# An antibody Fv against an Arthrobacter YlxR family protein

Let us begin with the surface that the binder covered. On this YlxR family protein from Arthrobacter, it was a helix lying beside a small sheet, with loops around them. Nonpolar side chains filled the middle, and charged ones lined the rim.

The target sequence: MALEWIGLMSLRHQPVRTCIGCRGRDDQANLVRWSAVNHGGVSVAEVDLRRRLMGRGAWLHPRPSCVELALKRKAFNRAFRGAVDTRGVEHWLHTLQEVSTSEPPA

The starting Fv: VH: DVQLQESGPSLVKPSQTLSLTCSVTGDSITRLFWSWIRKFPGNRLEYMGYVLYDGKTRYNPSLKSRISITRDTSKNQYYLDLNSVTTEDTATYYCANFFAFYWGQGTLVTVSA VL: DIVLTQSPATLSVTPGNSVSLSCRASQSSISYVHWYQQKSHESPRLLIKYTSFRESGIPSRFSGSGSGTDFTLSINSVETEDFGMYFCQQSYKGKYTFGGGTKLEIK

Numbering runs sequentially along each chain. Binder residues carry VH or VL, and all others belong to the target. Every structure here was predicted, and every effect came from a computed assessment of the interface, with nothing measured. Each round edited the best design up to that point, the parent, and was compared with it.

## The central helix and neighbouring strands

Round 1 made VH F99I/VL Y50F, and the predicted effect on binding was positive. In CDR-H3, VH F99 had lain against target W34, V47, G88, H91 and W92; the smaller isoleucine kept V47, H91 and W92. In CDR-L2, VL F50 still rested on target R87 and G88 but lacked the hydroxyl that had hydrogen-bonded to H91. A compact side chain may have fitted the nonpolar centre more comfortably, though neither edit was tested alone. Both were carried forward.

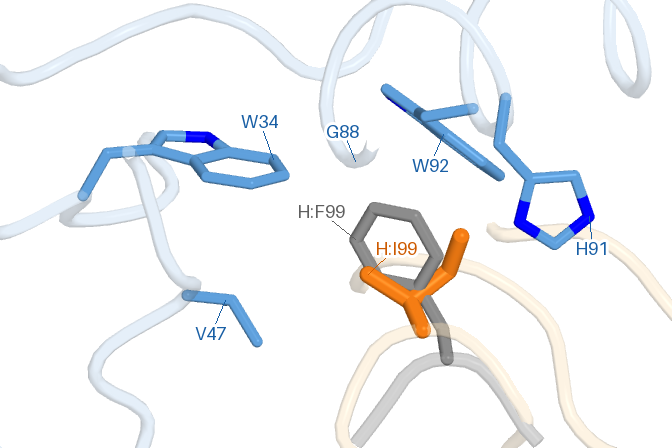
VH F99I beside target W34, V47, H91 and W92, with the old side chain gray, the new one orange and target residues blue. In every panel, a dashed line is a polar contact in that particular model; the description keeps to bonds found in a majority of the models.

In round 2, the VH L32W/VL Y96Q variant was predicted to bind far worse. VH L32, in CDR-H1, had nestled among target V32, V47, L49 and W92, and tryptophan reached W34 as well. In CDR-L3, glutamine gave up the hydrogen bond and close contact of VL Y96 with target H91. Crowding at one site, weaker contact at the other, or both could have been responsible. The parent stayed.

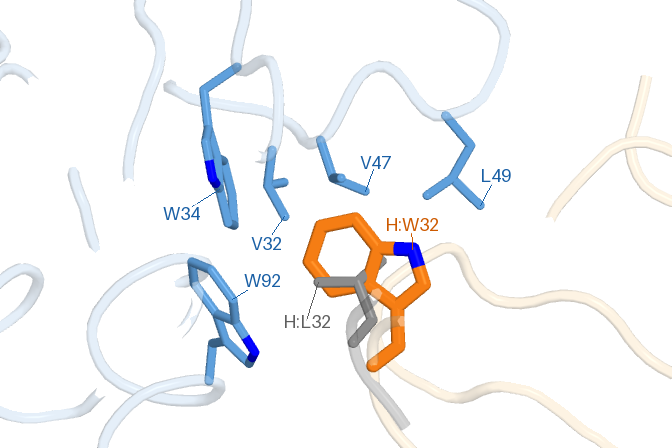
VH L32W with target V32, W34, V47, L49 and W92.

For round 3, VH A100Y/VL K93T, the computed outcome against the parent was a loss. The tyrosine, in CDR-H3, added target V47 to the alanine's contact with L49, but VH I99 lost H91 and VH Y102 lost L49. In CDR-L3, threonine only grazed target E98, where lysine had made contact. The ring may have disturbed its neighbours, or the lysine may have been missed, and the pair was dropped.

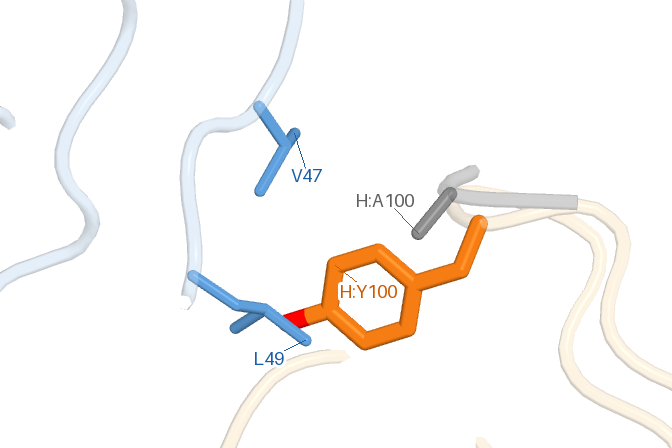
VH A100Y with target V47 and L49.

With VH L32G/VH A100L, round 4 gave the target a much looser predicted partner. Glycine left almost nothing of the contacts that VH L32 had made, while the new VH L100 touched only target L49, as alanine had. VH D27 and VH Y102 also came away from L49. Emptying a nonpolar niche was the likely cost, although the edits were not separated. Neither was kept.

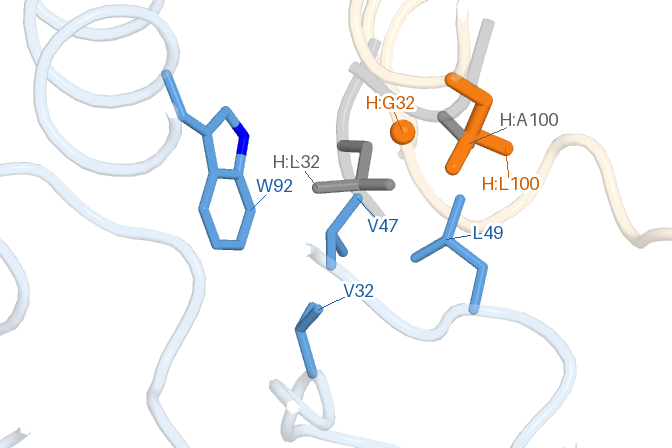
VH L32G and VH A100L with target V32, V47, L49 and W92.

In round 5, VH T57G/VH F98Q was modelled as detrimental to binding. VH T57, in CDR-H2, had merely brushed target V99, and VH 98, in CDR-H3, was marginal to H91 before and after. Some VL contacts with target H39, V42 and H91 disappeared. The edited residues' own contacts did not explain the result; perhaps they had supported the loops. The parent was retained.

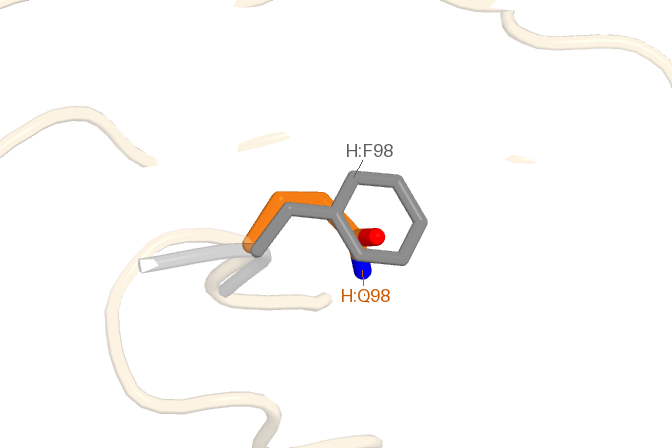
VH F98Q, with no target residue near enough to be drawn.

## The loops and the rim

Round 6 brought VH Y53M/VL R54N, which appeared in the model to leave the binder no better or worse. In CDR-H2, VH Y53 had covered target P62, R63, W92 and L96, and methionine kept P62 and L96. In CDR-L2, VL 54 lost a backbone hydrogen bond to target H39, while VH Y102 gained a hydrogen bond to target R50. A flexible nonpolar chain seemed an adequate substitute for the ring, but the parent stood.

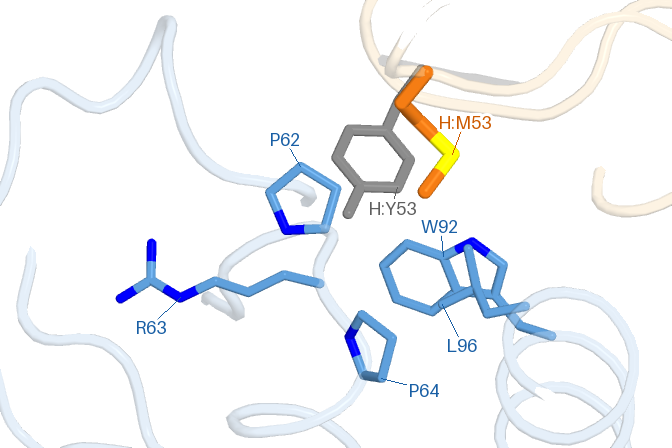
VH Y53M with target P62, R63, P64, W92 and L96.

Round 7 tried VH Y53R/VL Y96K, and the predicted effect was strongly negative. Arginine held only target P62, lysine lost the tyrosine's hydrogen bond to target H91, and VH F33 slipped off W92. Unlike methionine, arginine brought a positive charge to a largely nonpolar patch beside target R63, which may have been unfavourable. The lysine could also have contributed, and both were discarded.

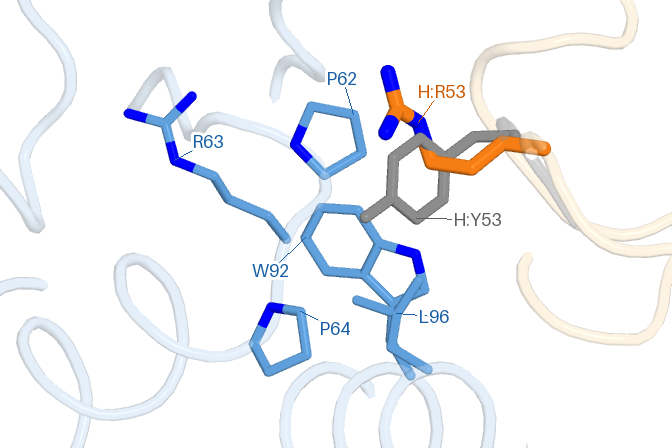
VH Y53R with target P62, R63, P64, W92 and L96.

The round 8 variant, VH R31K/VH I99V, probably bound about equally, according to the prediction. In CDR-H1, lysine kept the arginine's contact with target V32 and added hydrogen bonds to the backbone of A29 and L31. Valine lay against target W34 and V47 but no longer H91 or W92. These conservative edits traded contacts without a net benefit, so the parent remained.

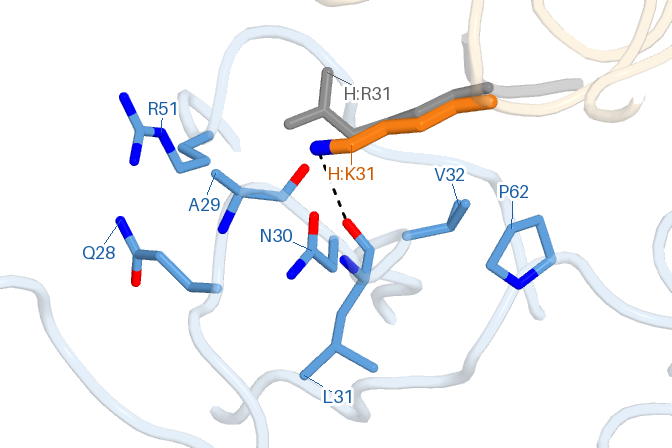
VH R31K with target Q28, A29, N30, L31, V32, R51 and P62.

For VL F53Y/VL S91N in round 9, the computed outcome was a gain. In CDR-L2, VL Y53 stayed against target H39, V44 and D85, let go of V42, and formed hydrogen bonds to D85 and R87. In CDR-L3, VL N91 added a hydrogen bond to target H91, which serine had only touched in the parent. Both edits placed a polar group near a polar partner, a plausible reason for their shared success. This became the parent.

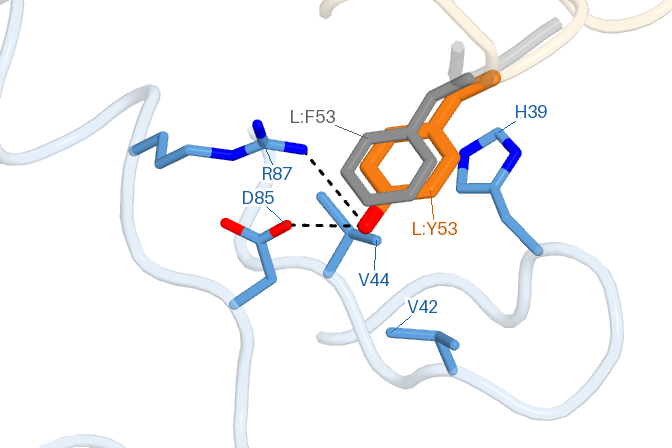
VL F53Y with target H39, V42, V44, D85 and R87.

## CDR-H1 and the nonpolar patch

Round 10 introduced VH T30D alone, leaving the target an essentially unchanged partner in the prediction. Threonine had only skimmed target P62, and aspartate found no lasting contact, although VH R31 gained a hydrogen bond to the backbone of target L31. The new charge apparently sat too far out to matter, and it was not adopted.

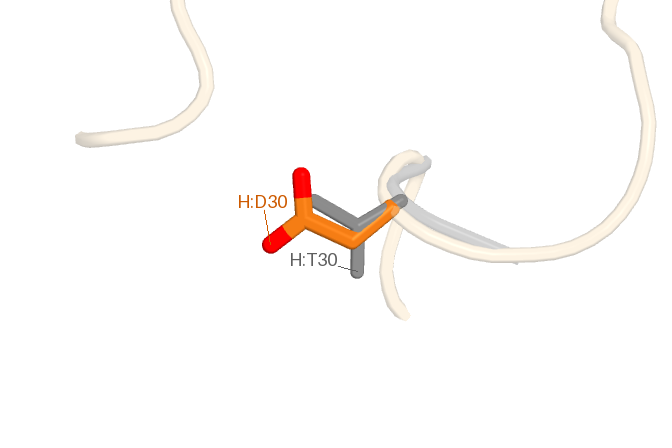
VH T30D, with no target residue within drawing range.

In round 11, VH F33P was predicted to be beneficial. Proline lay against target W92 and T95, just as phenylalanine had. Elsewhere, VH Y50 and VH L52 lost target V99, and VL Y96 lost a hydrogen bond to T95, so the contacts did not explain the improvement. Proline restricts the backbone and may have steadied CDR-H1. Here the credit went to a single edit, which joined the parent.

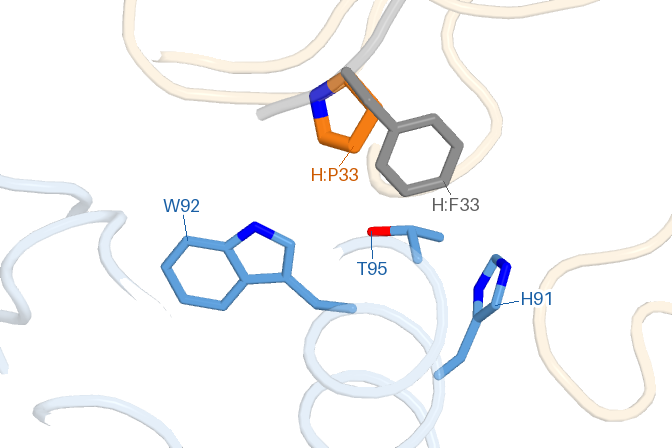
VH F33P with target H91, W92 and T95.

In round 12, VH L32W/VL R54H appeared to leave the modelled binder worse at binding. Tryptophan added target W34 and V47 to the leucine's V32, L49 and W92, while VH Y53 lost target P62. VL 54 stayed at the fringe of target H39. Tryptophan had now featured in two losing pairs, which suggested that it was too bulky despite touching more. The parent was kept.

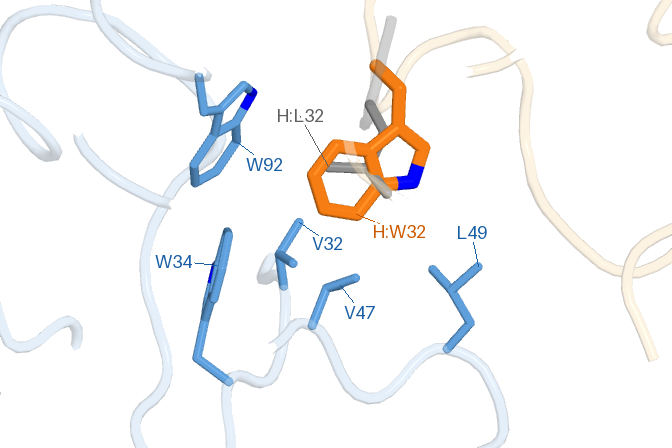
VH L32W with target V32, W34, V47, L49 and W92.

Round 13 tested VH L32I, and its predicted effect was neutral. Isoleucine met the same target V32, L49 and W92 as leucine. Set beside the glycine and tryptophan variants, this suggested a niche suited to a medium-sized aliphatic group, with the branching less important. Leucine stayed.

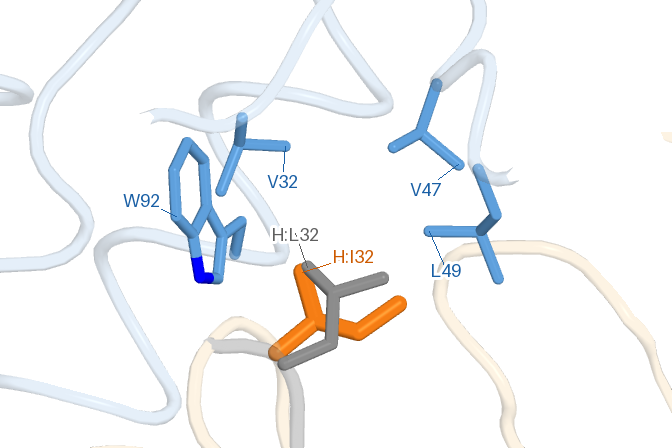
VH L32I with target V32, V47, L49 and W92.

## The CDR3 loops

The VH I99V variant of round 14 was also expected to bind about as well as the parent. Valine kept target W34 and W92 but gave up V47 and H91, and neighbouring VH A100 picked up V47. That compensation may explain why a shorter side chain was tolerated, as it had been in round 8. Isoleucine was retained.

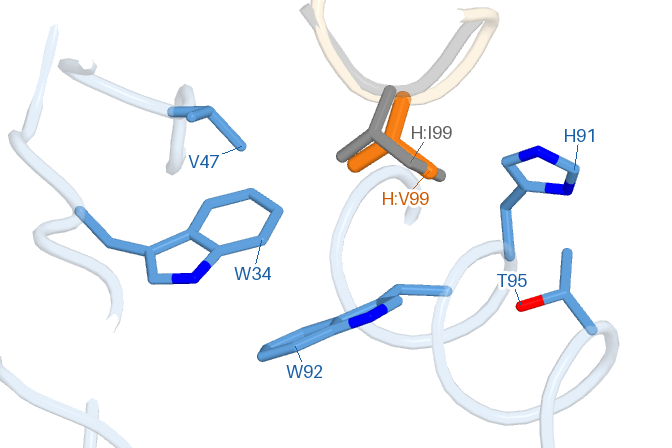
VH I99V with target W34, V47, H91, W92 and T95.

For round 15, VL G94N/VL Y96Q, the computed outcome was a wash. Glutamine again lost the hydrogen bond to target H91. This time asparagine supplied one, and settled against target H94 and T95, which glycine had hardly reached. One CDR-L3 position may have covered for another, so VL Y96 was not indispensable. The parent was unchanged.

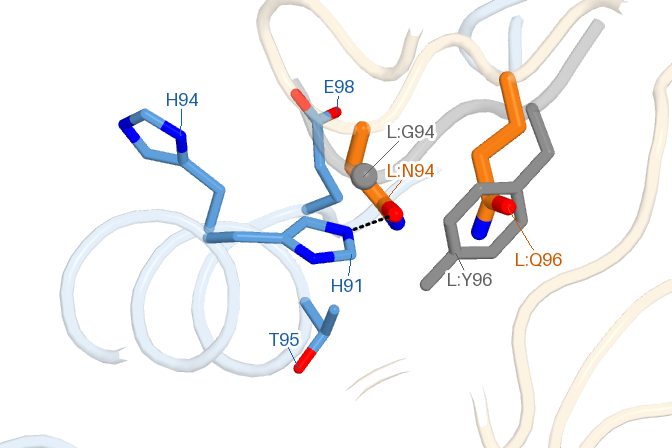
VL G94N and VL Y96Q with target H91, H94, T95 and E98.

With VH A100M/VL K95Y in round 16, the target was predicted to find much the same partner. Methionine reached target V47 as well as L49, but VH Y102 lost L49, as it had whenever VH 100 grew. VL 95, in CDR-L3, stayed clear of the target. Extra bulk at VH 100 seemed to redistribute contact without improving it, and neither edit was kept.

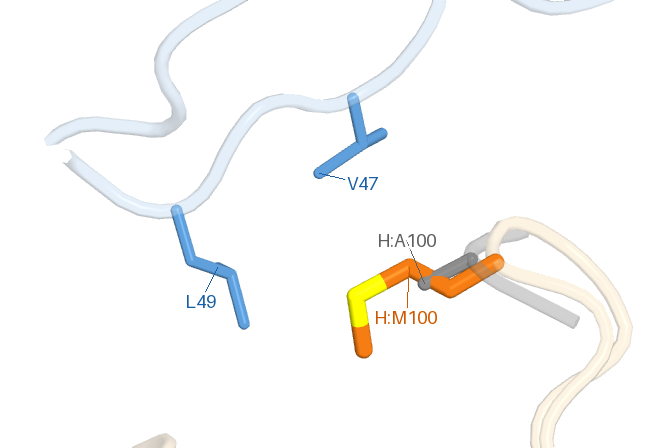
VH A100M with target V47 and L49.

## What the target asked of a binder

The best design was the parent from round 11, carrying VH F33P/VH F99I/VL Y50F/VL F53Y/VL S91N. It was predicted to bind far better than the start, with a confidently modelled interface.

Its sequence: VH: DVQLQESGPSLVKPSQTLSLTCSVTGDSITRLPWSWIRKFPGNRLEYMGYVLYDGKTRYNPSLKSRISITRDTSKNQYYLDLNSVTTEDTATYYCANFIAFYWGQGTLVTVSA VL: DIVLTQSPATLSVTPGNSVSLSCRASQSSISYVHWYQQKSHESPRLLIKFTSYRESGIPSRFSGSGSGTDFTLSINSVETEDFGMYFCQQNYKGKYTFGGGTKLEIK

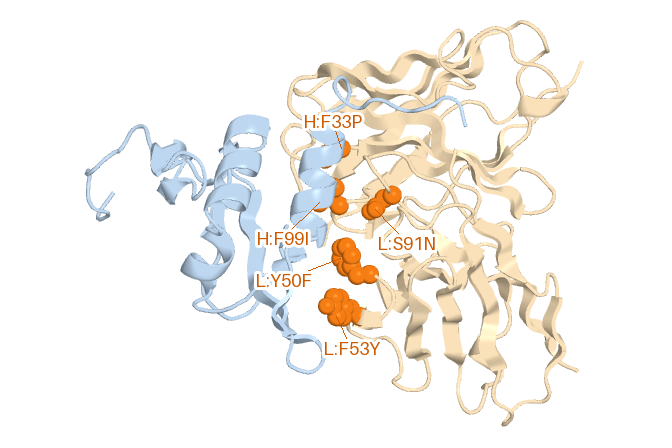
The whole final complex, with the target pale blue, the binder pale orange and side chains that differ from the start as orange spheres.

The predictions favored medium-sized aliphatic side chains over target V32, W34, V47, L49 and W92: leucine or isoleucine at VH 32, and isoleucine or valine at VH 99. They preferred proline to phenylalanine at VH 33, against target W92 and T95, and accepted tyrosine or methionine at VH 53, over P62 and L96. Alanine was enough at VH 100.

On the polar side, the favored designs offered target H91 uncharged hydrogen-bonding partners from CDR-L3, namely VL N91 and VL Y96. VL F50 covered target R87 and G88, and VL Y53 gave its hydroxyl to D85. Salt bridges from VH R58 to target E98 and VL K49 to target E46 completed the rim, though neither was tested by an edit.

The predictions argued against tryptophan or glycine at VH 32, positive charges at VH 53 and VL 96 together, and the combined loss of VH T57 and VH F98. All of those warnings came from paired edits, so the individual blame remained uncertain. Overall, the models favored side chains of fitting size and well-placed polar groups over simply touching more of the target.